# Fitting a helical minibinder to a HEPN domain

The site on this HEPN domain-containing protein from Methanobacteriaceae posed a problem of mixed chemistry. Its helices displayed tyrosines and aliphatic side chains among charges of both signs, so a partner had to cover nonpolar surface while compensating polar groups for the water they lost.

Target sequence: MDEVTALFNKAKNKLKNSKVLYEHGGYGDSVTLSYYAMFLSAKTLLIKRKCKFGKTHQNLIKEFSRVYVHEDTFDYNIYKYLASTQYLREEVDYNPIDRIDERIAKQKINQAEKFIKESEKFI

Starting binder, 92 residues: MSIRELRAELRALIEEFFEKTEKDKEAPELFDLLMTLLAFIEQGFGREAFDKAKEDYREAMEKFEEEIEEIASKMLDVVEEIFELKEEEREQ

All complexes described here were modelled, and all binding outcomes were predicted from them rather than measured.

The binder's second helix supplied most of the starting contacts, flanked by the first and third helices and their connecting loops. At each step, a script introduced mutations into the best binder so far, called the incumbent.

## The first helix and the area around binder Asp32

Step 1 introduced Glu15→Arg + Phe40→Ile + Gly44→Tyr. Glu15 had rested against target Ile97 and Phe40 against target Tyr79 and Ala83, while Gly44 grazed target Lys62. The variant was predicted to bind far less tightly than the incumbent. No reliable complex emerged, although losing an aromatic ring or a flexible loop glycine could have contributed.

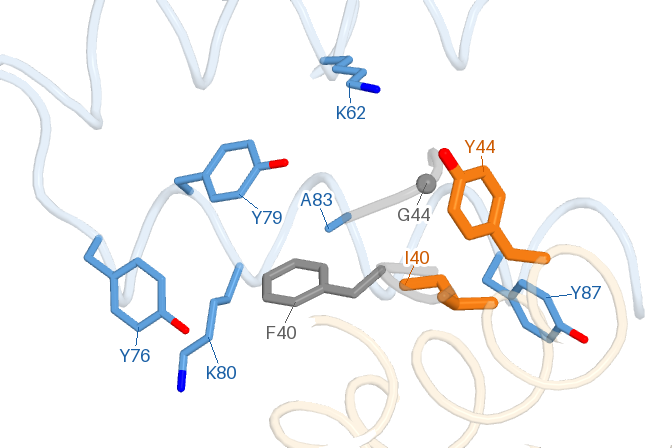
Phe40→Ile + Gly44→Tyr is overlaid on the incumbent's pose, with old side chains gray, new ones orange, and target residues, including Lys62, Tyr79 and Ala83, blue. The close-ups each come from a single predicted structure, whose polar contacts are dashed; the discussion ignores those that don't recur across predictions.

Step 2 paired Glu15→Asp + Asp32→Tyr. Glu15 lay against target Ile97, and Asp32 formed hydrogen bonds with target Ser84 and Gln111 and a salt bridge with target Lys108. The prediction was sharply reduced binding, with no dependable pose. Tyrosine probably could not replace a small carboxylate in that network, though its effect was not isolated.

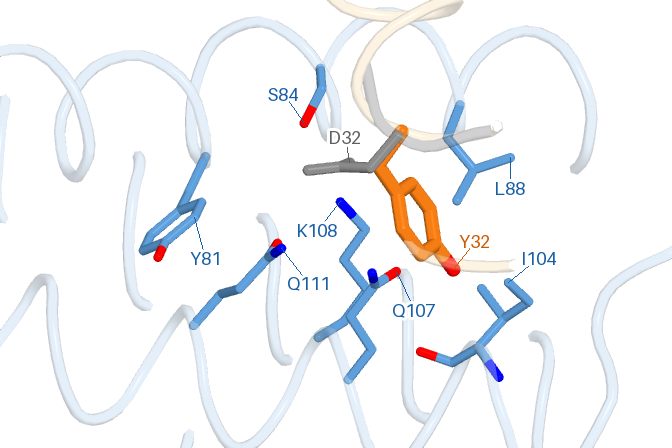
Asp32→Tyr is overlaid on the incumbent's pose near target Ser84, Lys108 and Gln111.

Step 3, Phe31→Met + Asp32→Glu, replaced a ring lying against target Leu88 and lengthened the same acidic side chain. Relative to the incumbent, it greatly weakened the modelled association. Glu32 kept the aspartate's partners, but Met31 met target Ile97 instead, and the distant hydrogen bond from binder Glu42 to target Gln58 disappeared. Either mutation may have shifted the helix.

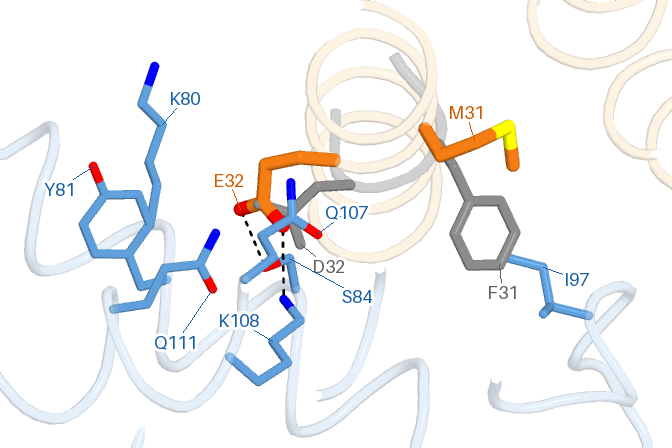
Phe31→Met + Asp32→Glu is shown with target Ser84, Ile97, Lys108 and Gln111.

Step 4 made Glu15→Phe + Phe18→Trp, at positions touching target Ile97 and Arg99, respectively. The variant roughly kept its predicted affinity, and the starting design remained the incumbent. Trp18 reached target Ile104 as well as Arg99, while Phe15 found no lasting partner. Extra aromatic surface here apparently offered little net benefit.

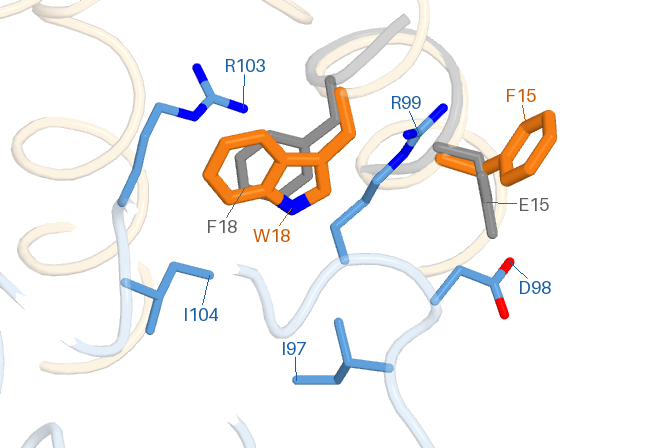
Glu15→Phe + Phe18→Trp appears beside target Ile97, Arg99 and Ile104.

## The end of the second helix and the flanking contacts

Step 5 combined Met35→Asn + Glu42→Arg + Phe45→Tyr. Met35 had lain against target Ser84 and Tyr87, and Phe45 against target Lys62. Glu42 had hydrogen-bonded to target Gln58 and touched target Tyr87, but sat near the like charge of target Glu90. The variant was predicted to bind more tightly and became the incumbent.

Arg42 formed salt bridges with target Glu90 and Glu91, and binder Arg7 also paired with Glu91. Tyr45 hydrogen-bonded to target Ser65 and Tyr79, while Asn35 kept the methionine's neighbours. Turning repulsion into attraction was a plausible source of the gain, but the three contributions could not be separated.

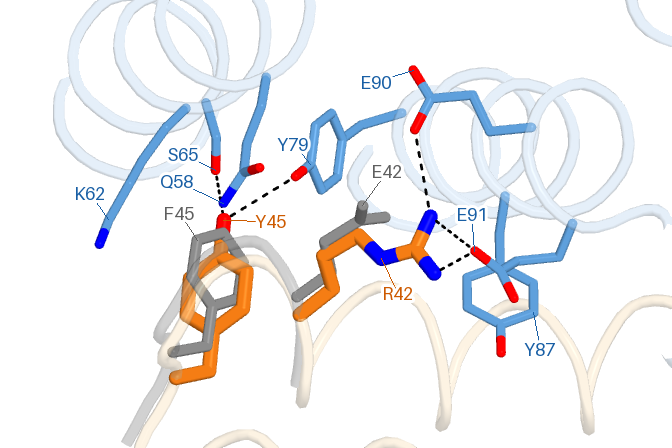
Glu42→Arg + Phe45→Tyr is shown with target Ser65, Tyr79, Glu90 and Glu91.

Step 6 introduced Phe40→Glu + Gln43→Met + Tyr45→Arg. All three old residues engaged target Tyr79, Phe40 through packing and the others through hydrogen bonds. They also reached target Tyr76, Lys62 and Ser65, respectively. The predicted result was a large reduction in binding, and the binder could not be placed reliably. Exchanging rings for charges around the target tyrosines may have been costly.

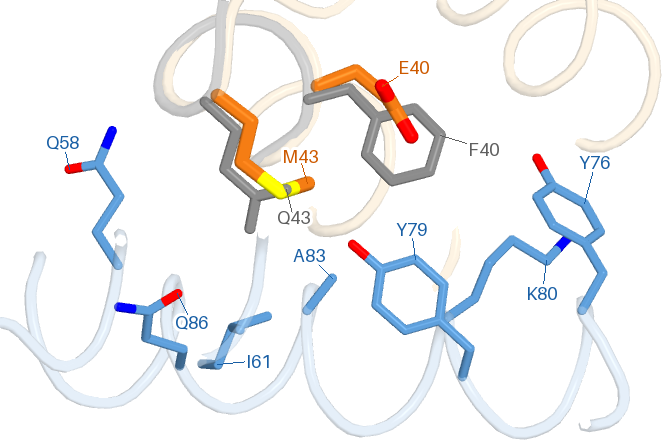
Phe40→Glu + Gln43→Met is overlaid on the incumbent's pose near target Ile61, Tyr76 and Tyr79.

Step 7 made Arg11→Leu + Lys52→Ala. Arg11 had hydrogen-bonded to the backbone of target Asp93 and leaned on target Tyr94, while Lys52 lay against target Tyr76. Compared with the incumbent, the computed association was much weaker, and its geometry uncertain. Shortening both side chains may have removed support on either flank of the second helix.

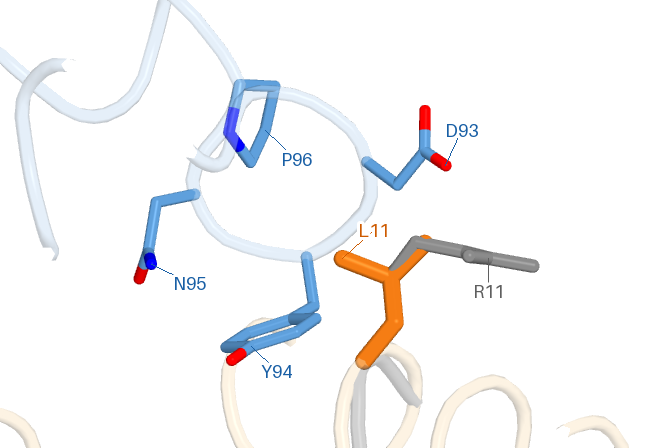
Arg11→Leu is overlaid on the incumbent's pose beside target Asp93 and Tyr94.

Step 8 brought Gln43→Leu + Lys52→Arg. Gln43 had a hydrogen bond to target Tyr79 and a backbone hydrogen bond with target Lys62, and Lys52 touched target Tyr76. The variant gained predicted affinity, and both mutations were carried forward.

Leu43 preserved the backbone bond and settled against target Gln58 and Ile61, while Arg52 stayed on Tyr76. Binder Phe40 and Tyr45 added contacts with target Ala83 and Lys62, respectively. Nonpolar packing at position 43 may have outweighed the lost hydrogen bond, although the arginine could also have helped.

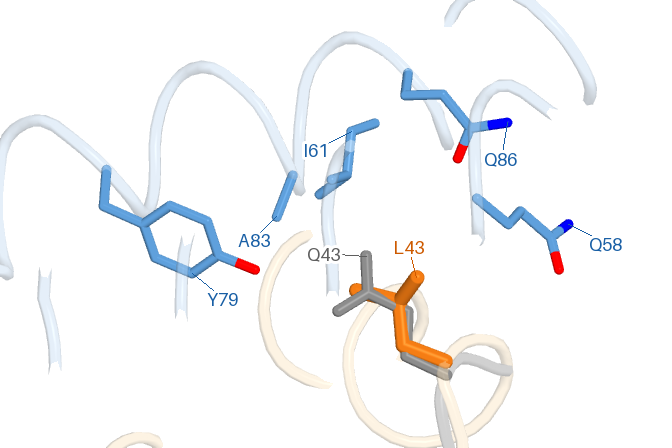
Gln43→Leu appears among target Gln58, Ile61 and Tyr79.

Step 9 combined Phe18→Ser + Leu43→Gln + Ala53→Met. Phe18 now rested on target Arg103, Leu43 on target Gln58 and Ile61, and Ala53 only brushed target Tyr76. The variant was expected to bind far less tightly than the incumbent, and yielded no trustworthy pose. Making two hydrophobic contact residues polar was a likely cost, with added bulk at position 53 another possibility.

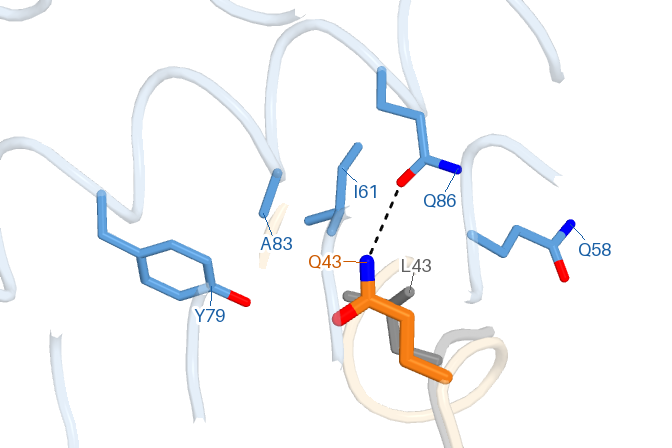
Leu43→Gln is shown with target Gln58, Ile61 and Tyr79.

Step 10 introduced Pro28→Trp + Arg42→His + Arg52→Tyr. Pro28 had touched target Arg103 and made a backbone hydrogen bond with target Gln107. Arg42 bridged target Glu90 and Glu91, and Arg52 met target Tyr76. The calculation indicated greatly reduced binding.

His42 contacted target Gln58 and Tyr87 but formed no salt bridges, and Tyr52 remained on Tyr76. Trp28 lay against target Ile104, while binder Thr21 and Asp24 lost their backbone bonds with Arg103. Disruption at both ends of the helix probably contributed.

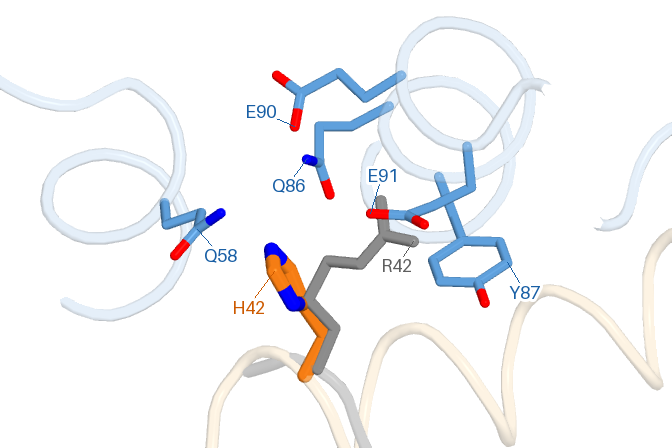
Arg42→His appears beside target Gln58, Tyr87, Glu90 and Glu91.

## The rim near target Arg103

Step 11, Glu15→Ala + Lys25→Glu, changed two residues that had no persistent target partner in the incumbent. It left the modelled association essentially unaltered and was not retained. Neither replacement engaged the target, consistent with both positions facing solvent.

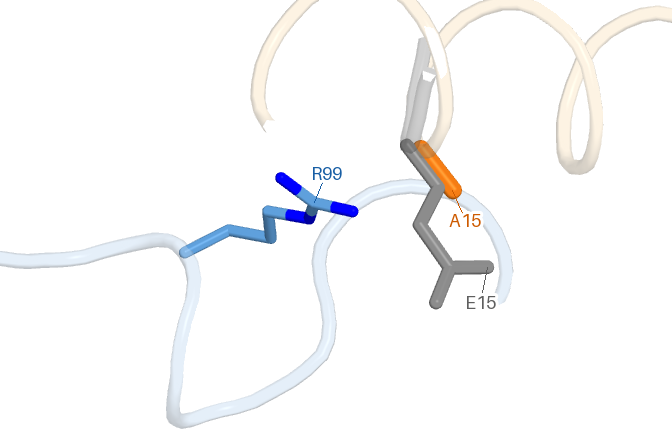
Glu15→Ala is shown near target Arg99.

Step 12 paired Thr21→Trp + Ala53→Lys. Thr21 had made a backbone hydrogen bond with target Arg103, and Ala53 lay just within reach of target Tyr76. The variant lost much of its predicted affinity. Without a credible pose, contacts could not explain why, though the larger residues might have distorted the loop or crowded Tyr76.

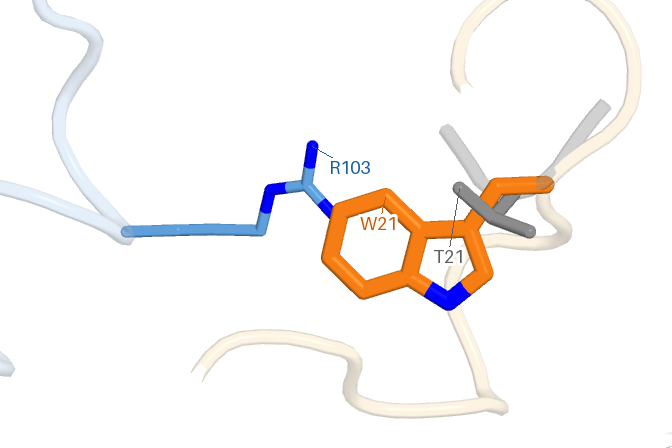
Thr21→Trp is overlaid on the incumbent's pose beside target Arg103.

Step 13 swapped loop charges through Glu22→Lys + Lys25→Glu. Glu22 had a backbone hydrogen bond with target Arg103, whereas Lys25 had no regular partner. The variant was predicted to bind about as tightly as the incumbent, which stayed in place. Lys22 only skimmed Arg103, and binder Arg11 gained contact with target Ile97. The arrangement of these charges seemed to matter little.

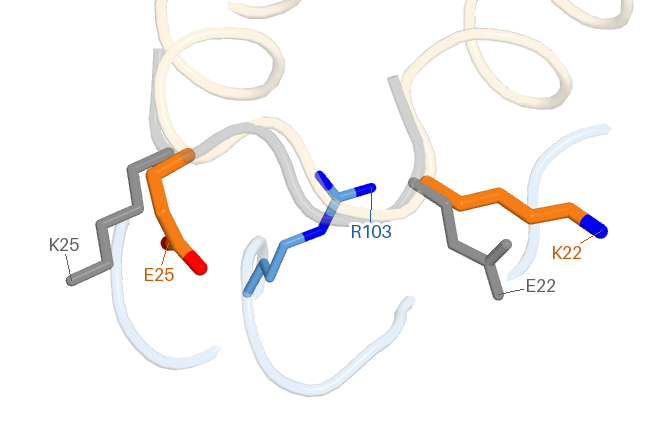
Glu22→Lys + Lys25→Glu appears with target Arg103.

## The surface around target Tyr87 and Leu88

Step 14 combined Lys25→Glu + Phe31→Tyr + Glu66→Pro. Of the old residues, only Phe31 consistently touched the target, at Leu88 and Ile104. The prediction showed no appreciable effect on binding, and the incumbent stood. Tyr31 kept both contacts, suggesting that the site accommodated a ring with or without a hydroxyl. Glu25 and Pro66 made no stable target contact.

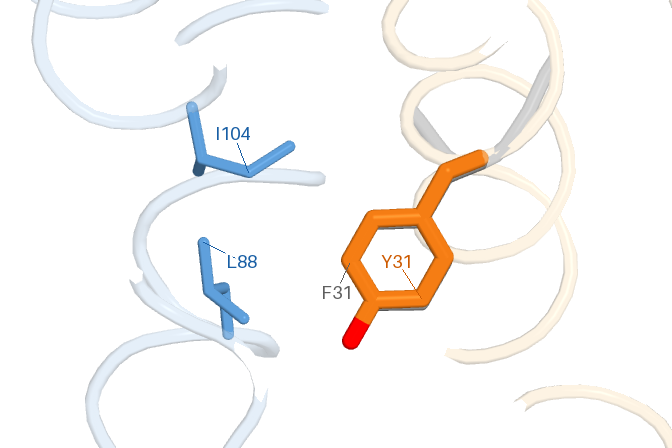
Phe31→Tyr is shown against target Leu88 and Ile104.

Step 15 made Ala39→Met + Ala53→Tyr. Ala39 had sat against target Ala83 and Tyr87, and Ala53 at the fringe of target Tyr76. Relative to the incumbent, the predicted association weakened severely, leaving no well-defined pose. Methionine may have been too large for the space between helices. However, every enlargement of position 53 had accompanied a large loss, so either mutation could have been responsible.

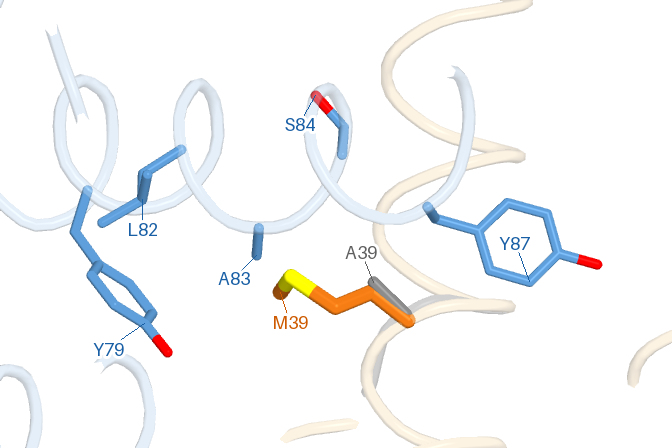
Ala39→Met is overlaid on the incumbent's pose near target Ala83, Ser84 and Tyr87.

Step 16 introduced Arg7→Val + Arg42→Glu + Tyr45→Asn. Arg7 had hydrogen-bonded to target Tyr87, Arg42 had paired with target Glu90 and Glu91, and Tyr45 had engaged target Lys62 and Tyr79. The variant suffered a large loss of computed affinity. The salt bridges vanished, Val7 and Glu42 both met target Tyr94, and Asn45 scarcely reached Tyr79. New contacts with target Pro96 and Ile97 suggested that the binder had slid after losing its polar anchors.

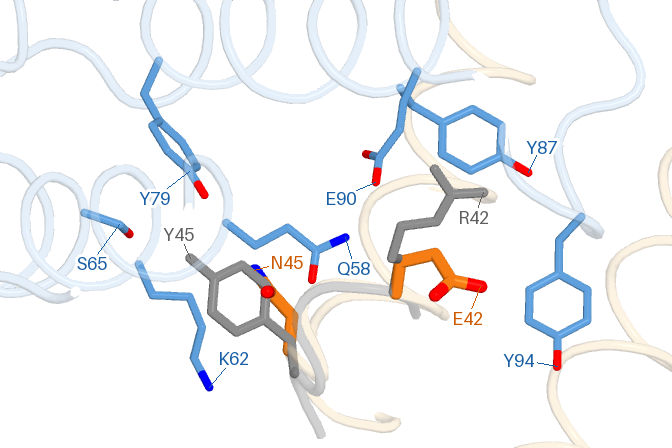
Arg42→Glu + Tyr45→Asn appears with target Lys62, Tyr79, Tyr87, Glu90 and Tyr94.

## The interface as a whole

The best design was the incumbent from step 8, carrying Met35→Asn + Glu42→Arg + Gln43→Leu + Phe45→Tyr + Lys52→Arg. Its interface was modelled with confidence, and its predicted binding was far better than that of the starting design.

Final sequence: MSIRELRAELRALIEEFFEKTEKDKEAPELFDLLNTLLAFIRLGYGREAFDRAKEDYREAMEKFEEEIEEIASKMLDVVEEIFELKEEEREQ

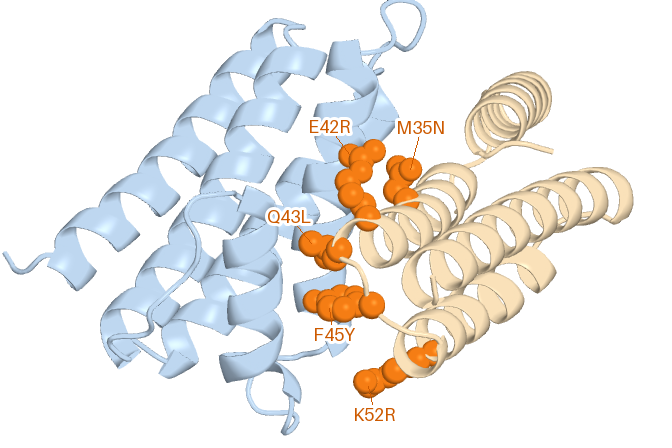
The final complex shows the target in pale blue and the binder in pale orange, with side chains that differ from the start as orange spheres.

The predictions favored a second helix with complementary charges toward either end: binder Asp32 facing target Ser84, Lys108 and Gln111, and binder Arg42 facing target Glu90 and Glu91. Along that helix, they favored an aromatic ring at position 31 against target Leu88 and Ile104, a small residue at 39 against target Ala83 and Tyr87, phenylalanine at 40 beside target Tyr76 and Tyr79, and leucine at 43 against target Ile61.

Around this core, the preferred model had hydrogen bonds from binder Arg7 and Tyr45 to target Tyr87 and Tyr79, a long basic side chain at 52 on target Tyr76, and a salt bridge from binder Asp56 to target Lys80. Binder Phe18 and the following loop held target Arg103. Binder positions 15, 22, 25 and 66 tolerated substitution, as did 18 when it stayed aromatic.

The predictions disfavored variants that replaced Asp32, removed the positive charge at 42, gave up rings at 18, 31, 40 or 45, shortened the basic residues at 7, 11 or 52, or added bulk at 21, 28, 39 or 53. Because every step changed several residues, these preferences remained inferences from combinations.